User: The target is a glutaredoxin-like domain from Actinomycetes. Where does this 76-residue minibinder sit on it?

Target: MTTVTLLTQANCALCEHAKAVLARVGHDFPLTVEEIDLGSDTGRRLATEANILFAPGLLLDGRPLGYGRLSERRLRKALGHAPARTAPATPAASPGTP

Starting binder: SKETWYFPGYSIEVERLSGDNYIARVTENSGREYVFLVDLKTRTLTNLKKDSGGEEEYKDDVLDVAFDFAEMLAAQ

Here is the predicted structure of the unmutated complex.
């Protein structure tokens, strides 16, 4: 179970893209998504600490993954691997959805 | 067009050149830049700058971002 912190704002197309990615990935990995408005006190503090300059920003269990246009493959790698680039990958490419 | 993901220490910008070929620009916080020709069919990176290095360090991340972008374009 991974807690995903998604820093968002209103009228944000990339934020909607990120939510769609998280929904798809959530079918393969147990996720708890905590959406925090970037303009809130908590959102501003998190963004400052993580050097996230604009929405959407993403943290996995409090560790920054980055921001911008969310990469589904990078998110899946972060959830499925230790941070090492050469960690053995399971050859089961998740068959997305039925 | 082009898409960018900002990691904690660097960013990767990917732009489609043609077909399965893409240009990837990796920019480190220091300002150091790597530029690769990316061939998704063969999964290869060709450094467009001699003696720059970085292919092995960034190959997986570049390919991941480029494949995501390619899939987005195919859905359009």
């Amino acid at each position: 179970m991974t807690t995903v912190t998604l820093l968002t704002q209103a009228n944000c197309a990339l934020c909607e893209h990120a939510k769609a990615v998280l929904a798809r990935v959530g079918h393969d990995f147990p996720l708890t998504v905590e959406e925090i408005d970037l303009g809130s006190d908590t959102g501003r503090r998190l963004a400052t600490e993580a050097n996230i300059l604009f929405a959407p920003g993403l943290l996995l269990d409090g560790r920054p993954l980055g921001y911008g246009r969310l990469s589904e493959r990078r998110l899946r790698k972060a959830l499925g691997h230790a941070p090492a680039r050469t960690a053995p990958a399971t050859p089961a490419a998740s068959p997305g959805t039925p | 067009s082009k898409e960018t993901w900002y990691f904690p220490g660097y960013s990767i910008e990917v732009e489609r050149l043609s077909g399965d070929n893409y240009i990837a620009r990796v920019t480190e916080n220091s300002g150091r830049e790597y530029v690769f020709l990316v061939d998704l069919k063969t999964r290869t990176l060709t450094n467009l700058k001699k003696d720059s290095g970085g292919e092995e360090e960034y190959k997986d991340d570049v390919l991941d971002v480029a494949f995501d972008f390619a899939e987005m374009l195919a859905a359009q």

Reply: It lies along the target's Pro64–Tyr67 strand, the loop carrying Arg69 and Ser71, and a helix presenting the positively charged Arg73, Arg74 and Lys77. All structures and outcomes here are computed, not measured.

User: Each step modifies the running best, initially the starting binder. What does Tyr58Asp do?

Reply: Tyr58, in the binder's helix, has no steady target contact. Predicted binding is far weaker, and no reliable pose emerges. Contacts don't explain this; the ring may support the binder's fold.

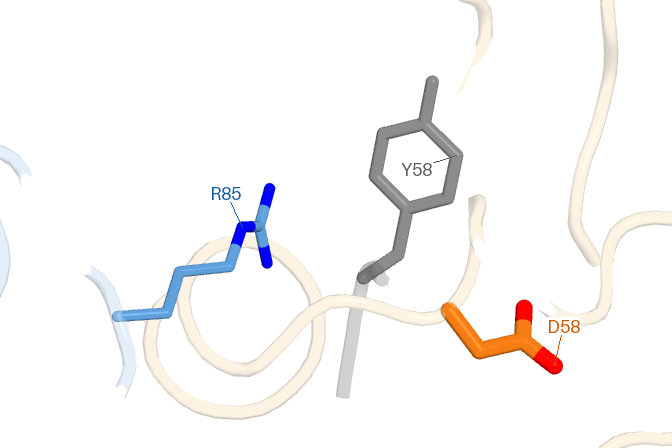
Tyr58Asp near target Arg85, with the old side chain gray, the new one orange and target residues blue. Only one of the repeated predictions is pictured each time, with dashes for its possible hydrogen bonds; the text counts only contacts that most of the models share.

User: And Trp5Phe?

Reply: Trp5, on the binder's first strand, rests against target Leu65 through Leu70. The swap is expected to reduce affinity sharply. The binder's placement becomes uncertain, perhaps because a single ring cannot cover that stretch.

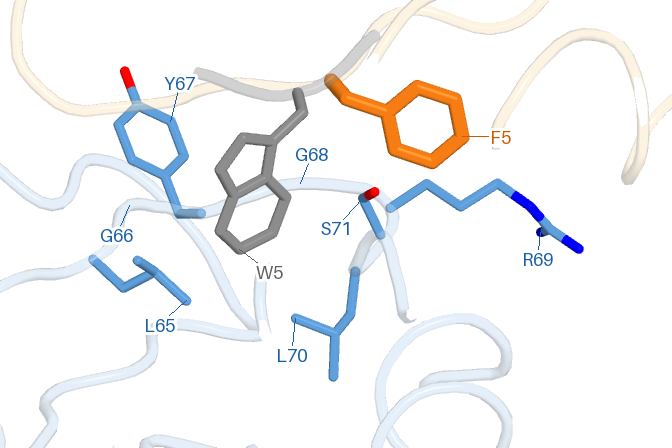
Trp5Phe beside target Leu65 through Ser71.

User: What about Asp68Asn?

Reply: From the binder's helix, Asp68 hydrogen-bonds to target Ser71 and the backbone of Glu72 and Arg73, and forms a salt bridge with Arg73. The variant comes out far behind in the prediction, without a dependable pose. Asparagine is similar in size but neutral, so the charge probably matters.

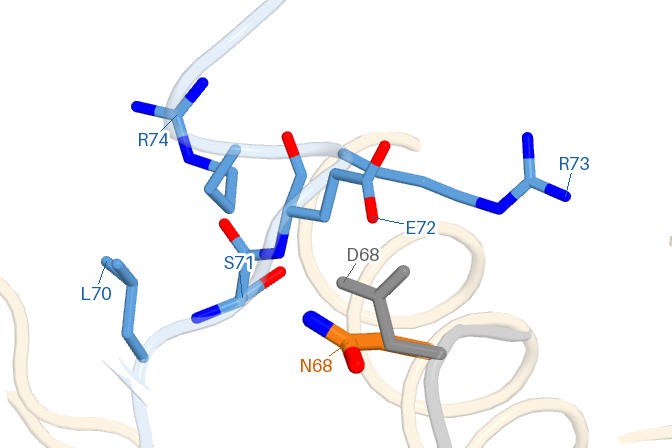
Asp68Asn with target Ser71, Glu72 and Arg73.

User: How does Asp60Pro fare?

Reply: Binder Asp60 only grazes target Lys77. This variant is predicted to bind much more weakly and has no clear placement. Proline lacks a backbone amide hydrogen and may disrupt the helix it sits in.

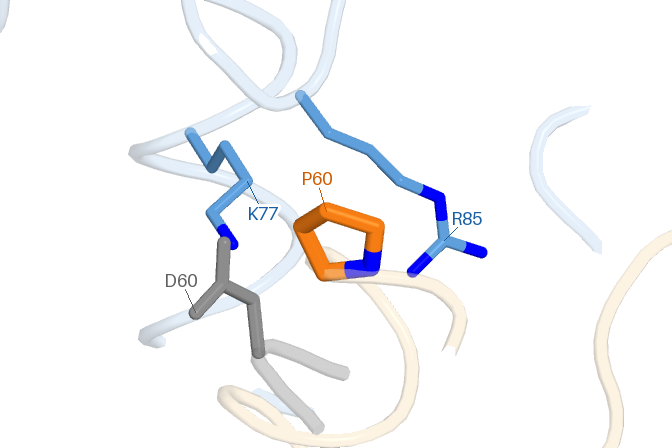
Asp60Pro near target Lys77 and Arg85.

User: And Tyr58Glu?

Reply: This again replaces the helical tyrosine that lacks a steady target partner. Predicted binding is far weaker, with the pose unresolved. Both acids behave alike, suggesting a need for the ring or an intolerance of negative charge here.

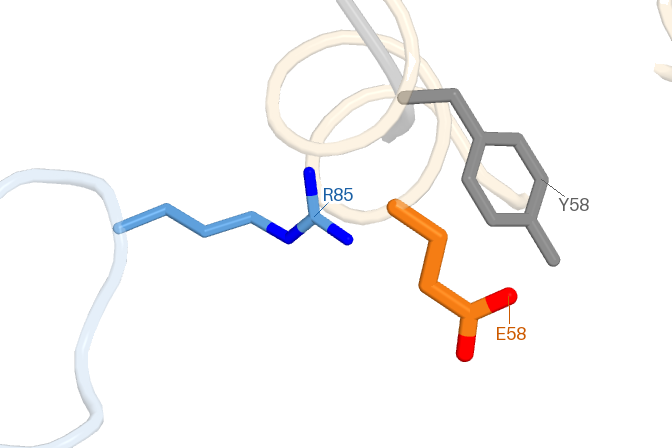
Tyr58Glu near target Arg85.

User: What happens with Asp60Trp?

Reply: The aspartate just brushes target Lys77. A large reduction in affinity is expected, and no trustworthy pose appears. Taken with proline, this suggests that aspartate supports the binder's helix or its overall attraction to this basic site.

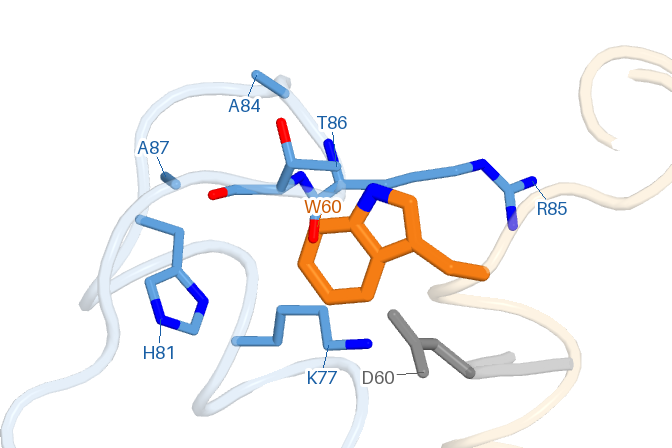
Asp60Trp with target Lys77, His81 and Arg85.

User: And Pro8Lys?

Reply: Pro8, in a binder loop, leans on target Leu65. The swap comes out well behind in the prediction, leaving the docking uncertain. Proline probably supplies loop rigidity and a nonpolar contact that flexible, charged lysine cannot.

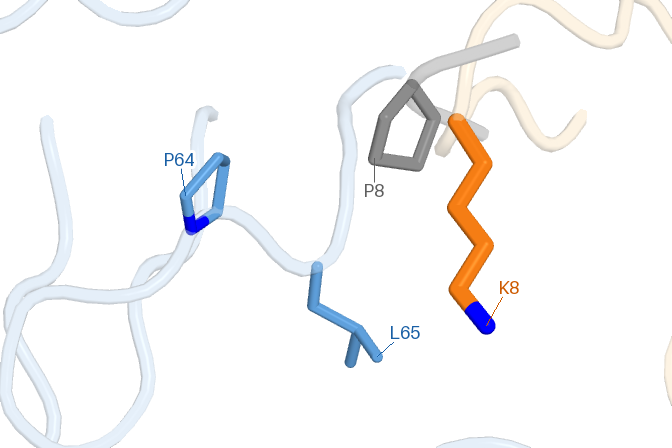
Pro8Lys beside target Pro64 and Leu65.

User: What does Glu3Tyr do?

Reply: Glu3, on the binder's first strand, lies against target Arg69 and forms a salt bridge with it. The variant is predicted to bind more tightly and becomes the running best. Tyr3 still touches Arg69, although binder Asp68 loses its packing against Ser71, and binder Met72 against Arg69. An aromatic ring can stack on arginine's flat guanidinium group, which may outweigh the lost bridge.

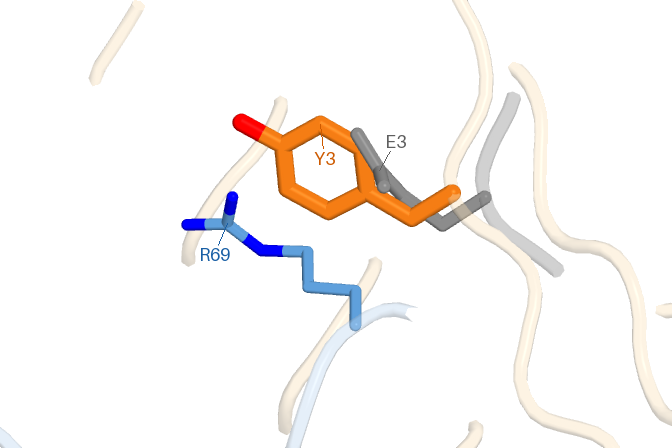
Glu3Tyr beside target Arg69.

User: With Tyr3 in place, what about Asp61Met?

Reply: Asp61, in the binder's helix, touches target Arg74 and pairs with its charge. Predicted binding is much weaker. No reliable pose remains, possibly because nothing in this version of the binder offsets the missing salt bridge.

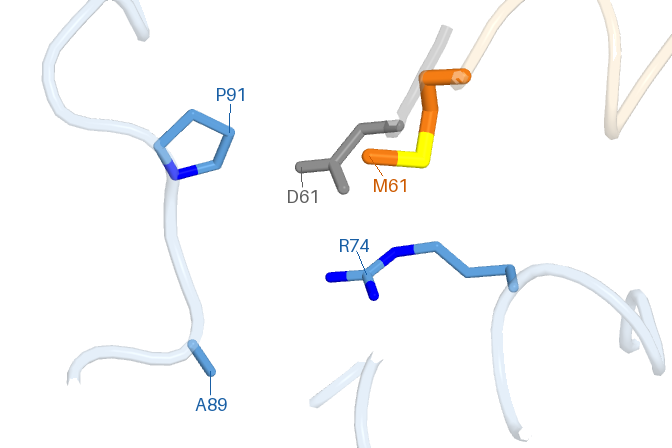
Asp61Met with target Arg74, Ala89 and Pro91.

User: And Tyr3Glu, Thr44Lys and Asp61Met together?

Reply: Tyr3 touches target Arg69, Asp61 bridges to target Arg74, and Thr44, on the binder's fifth strand, has no steady target contact. The combination comes out ahead in the prediction, and all three swaps carry forward.

Glu3 regains its salt bridge, Met61 lies against Arg74, and Lys44 stays off the interface. The pose shifts: binder Asp64 gains a salt bridge with Arg74, Trp5 trades target Leu65 and Gly66 for Ser71, and binder Thr4 loses its backbone hydrogen bond to Arg69. Asp64 may be taking over the charge pairing, making methionine acceptable here, but no single swap can be credited.

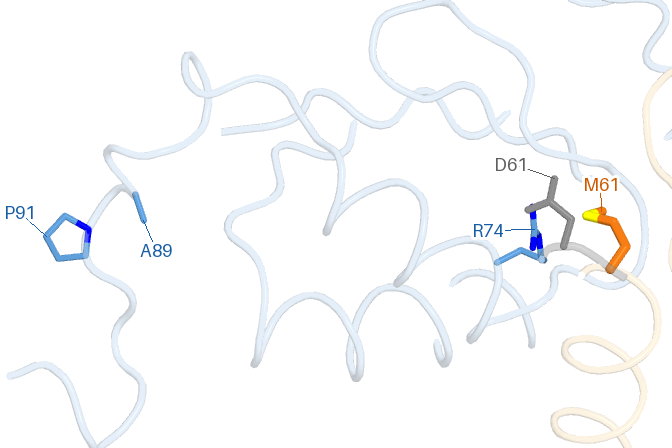
Asp61Met, one of this step's swaps, with target Arg74, Ala89 and Pro91.

User: How does Met61Tyr fare?

Reply: Met61 rests on target Arg74. The swap is expected to reduce affinity greatly. The binder has no convincing placement, perhaps because a rigid ring fits against the arginine less readily than a flexible chain.

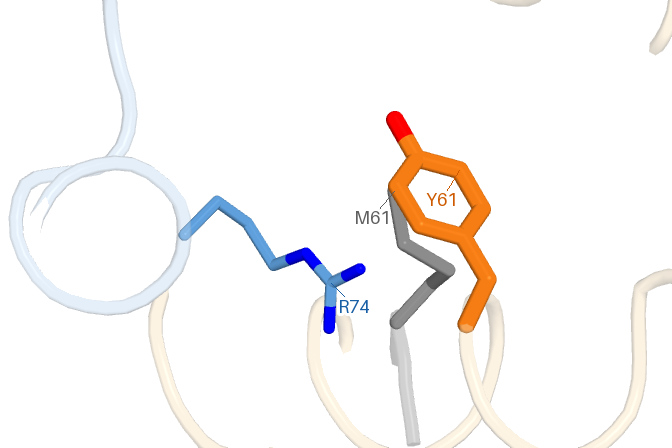
Met61Tyr beside target Arg74.

User: What about Glu3Leu, Met61Leu and Asp64Glu?

Reply: Glu3 pairs with target Arg69, and Met61 touches Arg74. Asp64, in the binder's helix, contacts target Arg73 and bridges to Arg74 and Lys77. The trio falls far behind in the prediction. The binder docks differently, with Leu3 on target Thr32 and Glu34, Leu61 on target Pro91, and Glu64 without a steady partner. Disturbed charge pairing may be responsible, though the effects cannot be separated.

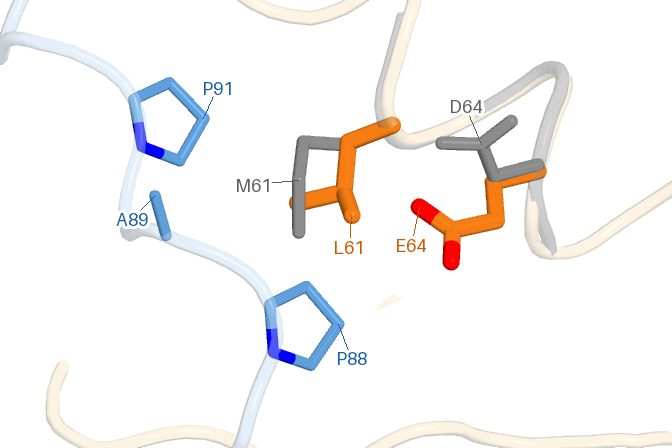
Asp64Glu and Met61Leu with target Pro88, Ala89 and Pro91.

User: And Phe7Thr?

Reply: Phe7, on the binder's first strand, only skims target Leu65, Gly66, Tyr67 and Arg74. Predicted binding is about the same, so the running best keeps Phe7. Thr7 brushes Leu65 and Gly66, while a shifted pose restores Trp5's contacts with both and Thr4's backbone bond to Arg69. Those gains may balance the lost ring.

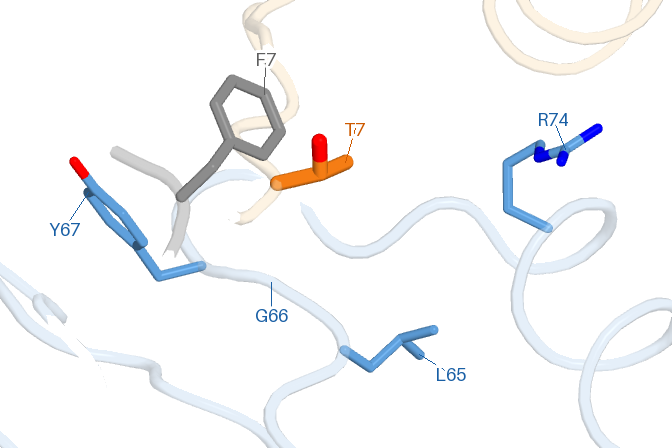
Phe7Thr with target Leu65, Gly66, Tyr67 and Arg74.

User: What does Tyr10Gln do?

Reply: Tyr10, on the binder's second strand, makes no lasting contact with the target. The swap is expected to enhance affinity and joins the running best. Gln10 makes none either, so contacts don't explain the gain; an effect through the binder's fold is possible.

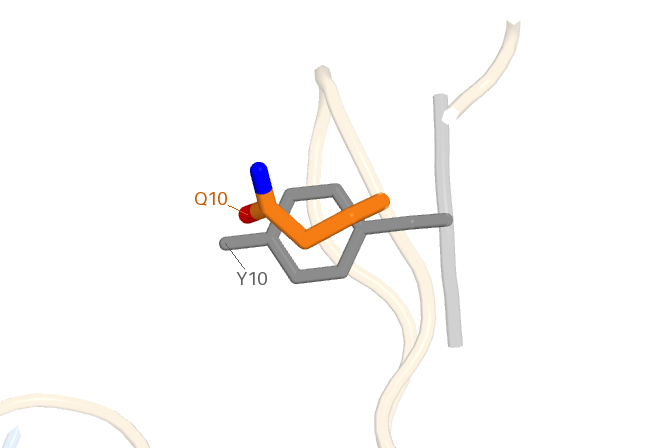
Tyr10Gln, with no target residue close enough to draw.

User: And Pro8Phe, Met61Tyr and Phe67Tyr together?

Reply: Pro8 touches target Pro64 and Leu65, Met61 touches Arg74, and Phe67, in the binder's helix, lies against target Arg73. The variant is predicted to bind far more weakly. Each new residue keeps the same partners, so contacts offer no explanation. Earlier single swaps make the lost proline and Tyr61 plausible causes, while Phe67Tyr cannot be judged separately.

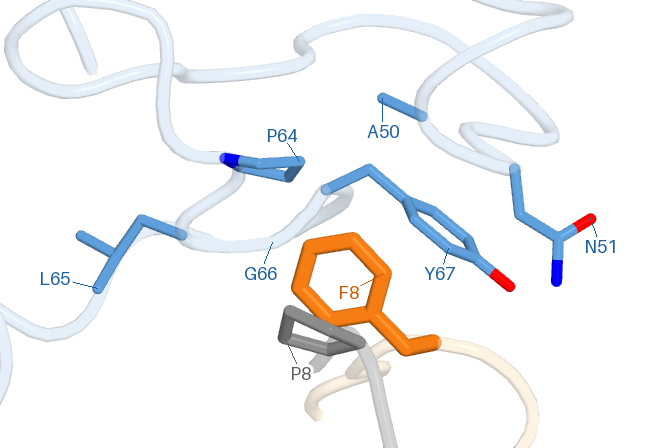
Pro8Phe with target Ala50, Asn51 and Pro64 through Tyr67.

User: What about Asp64Glu, Asp68Ser and Glu71Lys?

Reply: All three acids sit in the binder's helix. Asp64 bridges to target Arg74 and Lys77, Asp68 and Glu71 bridge to Arg73, and Asp68 also hydrogen-bonds to target Ser71 and the Glu72 backbone. Predicted binding is much weaker, with no settled pose. Together, lengthening one acid, removing another and reversing the third's charge probably spoil the match to the target's basic helix.

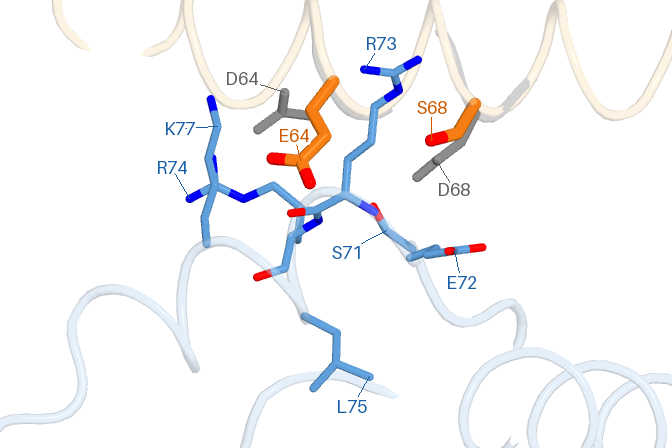
Asp64Glu and Asp68Ser with target Ser71, Arg73, Arg74 and Lys77.

User: And Met61Asp?

Reply: Met61 lies against target Arg74, and the swap restores the starting residue. It comes out far behind in the prediction, and the placement is unreliable. With Asp64 now pairing with Arg74, a second acid may add repulsion while giving up methionine's packing.

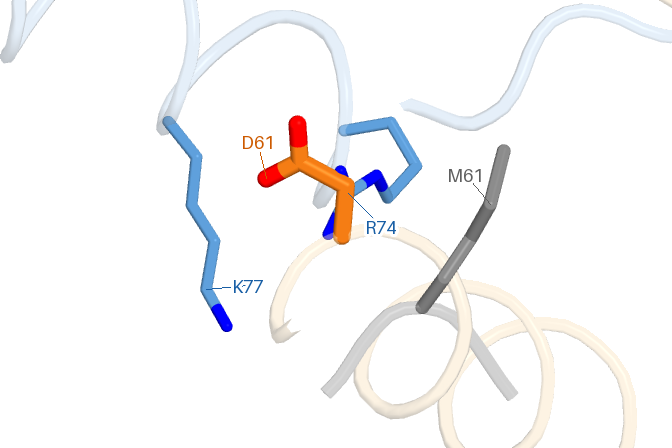
Met61Asp near target Arg74 and Lys77.

User: Which design is best overall?

Reply: The one carrying Tyr10Gln, Thr44Lys and Asp61Met. It is predicted to bind far more tightly than the start, with a confidently modelled interface.

Final binder: SKETWYFPGQSIEVERLSGDNYIARVTENSGREYVFLVDLKTRKLTNLKKDSGGEEEYKDMVLDVAFDFAEMLAAQ

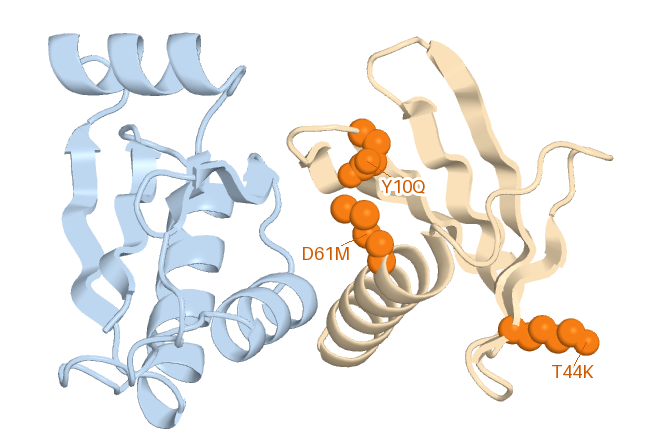
The final complex, with the target pale blue, the binder pale orange and side chains that differ from the start as orange spheres.

User: What does this target want from a binder?

Reply: The predictions favor an acidic helix facing the target's basic one: binder Asp64 pairs with Arg74 and Lys77, Asp68 and Glu71 pair with Arg73, and Asp68 adds hydrogen bonds around target Ser71. Nonpolar binder residues Met61, Phe67 and Met72 lie against Arg74, Arg73 and Arg69, respectively.

They also favor an aromatic strand, with binder Trp5 against target Arg69 and Ser71, and Tyr6 touching target Phe54 and bonding backbone to backbone with Tyr67. Binder Pro8 then covers target Pro64 and Leu65. Position 7 tolerates threonine, whereas the choices at positions 3 and 61 depend on context: Tyr3 is favored alongside Asp61, and Met61 alongside Glu3 and Lys44. Away from the interface, glutamine is preferred to tyrosine at position 10.

The predictions argue against shrinking Trp5, neutralizing Asp68, replacing Pro8 or putting tyrosine at 61. They also disfavor acids at 58 and proline or tryptophan at 60, even though those positions have little or no contact with the target.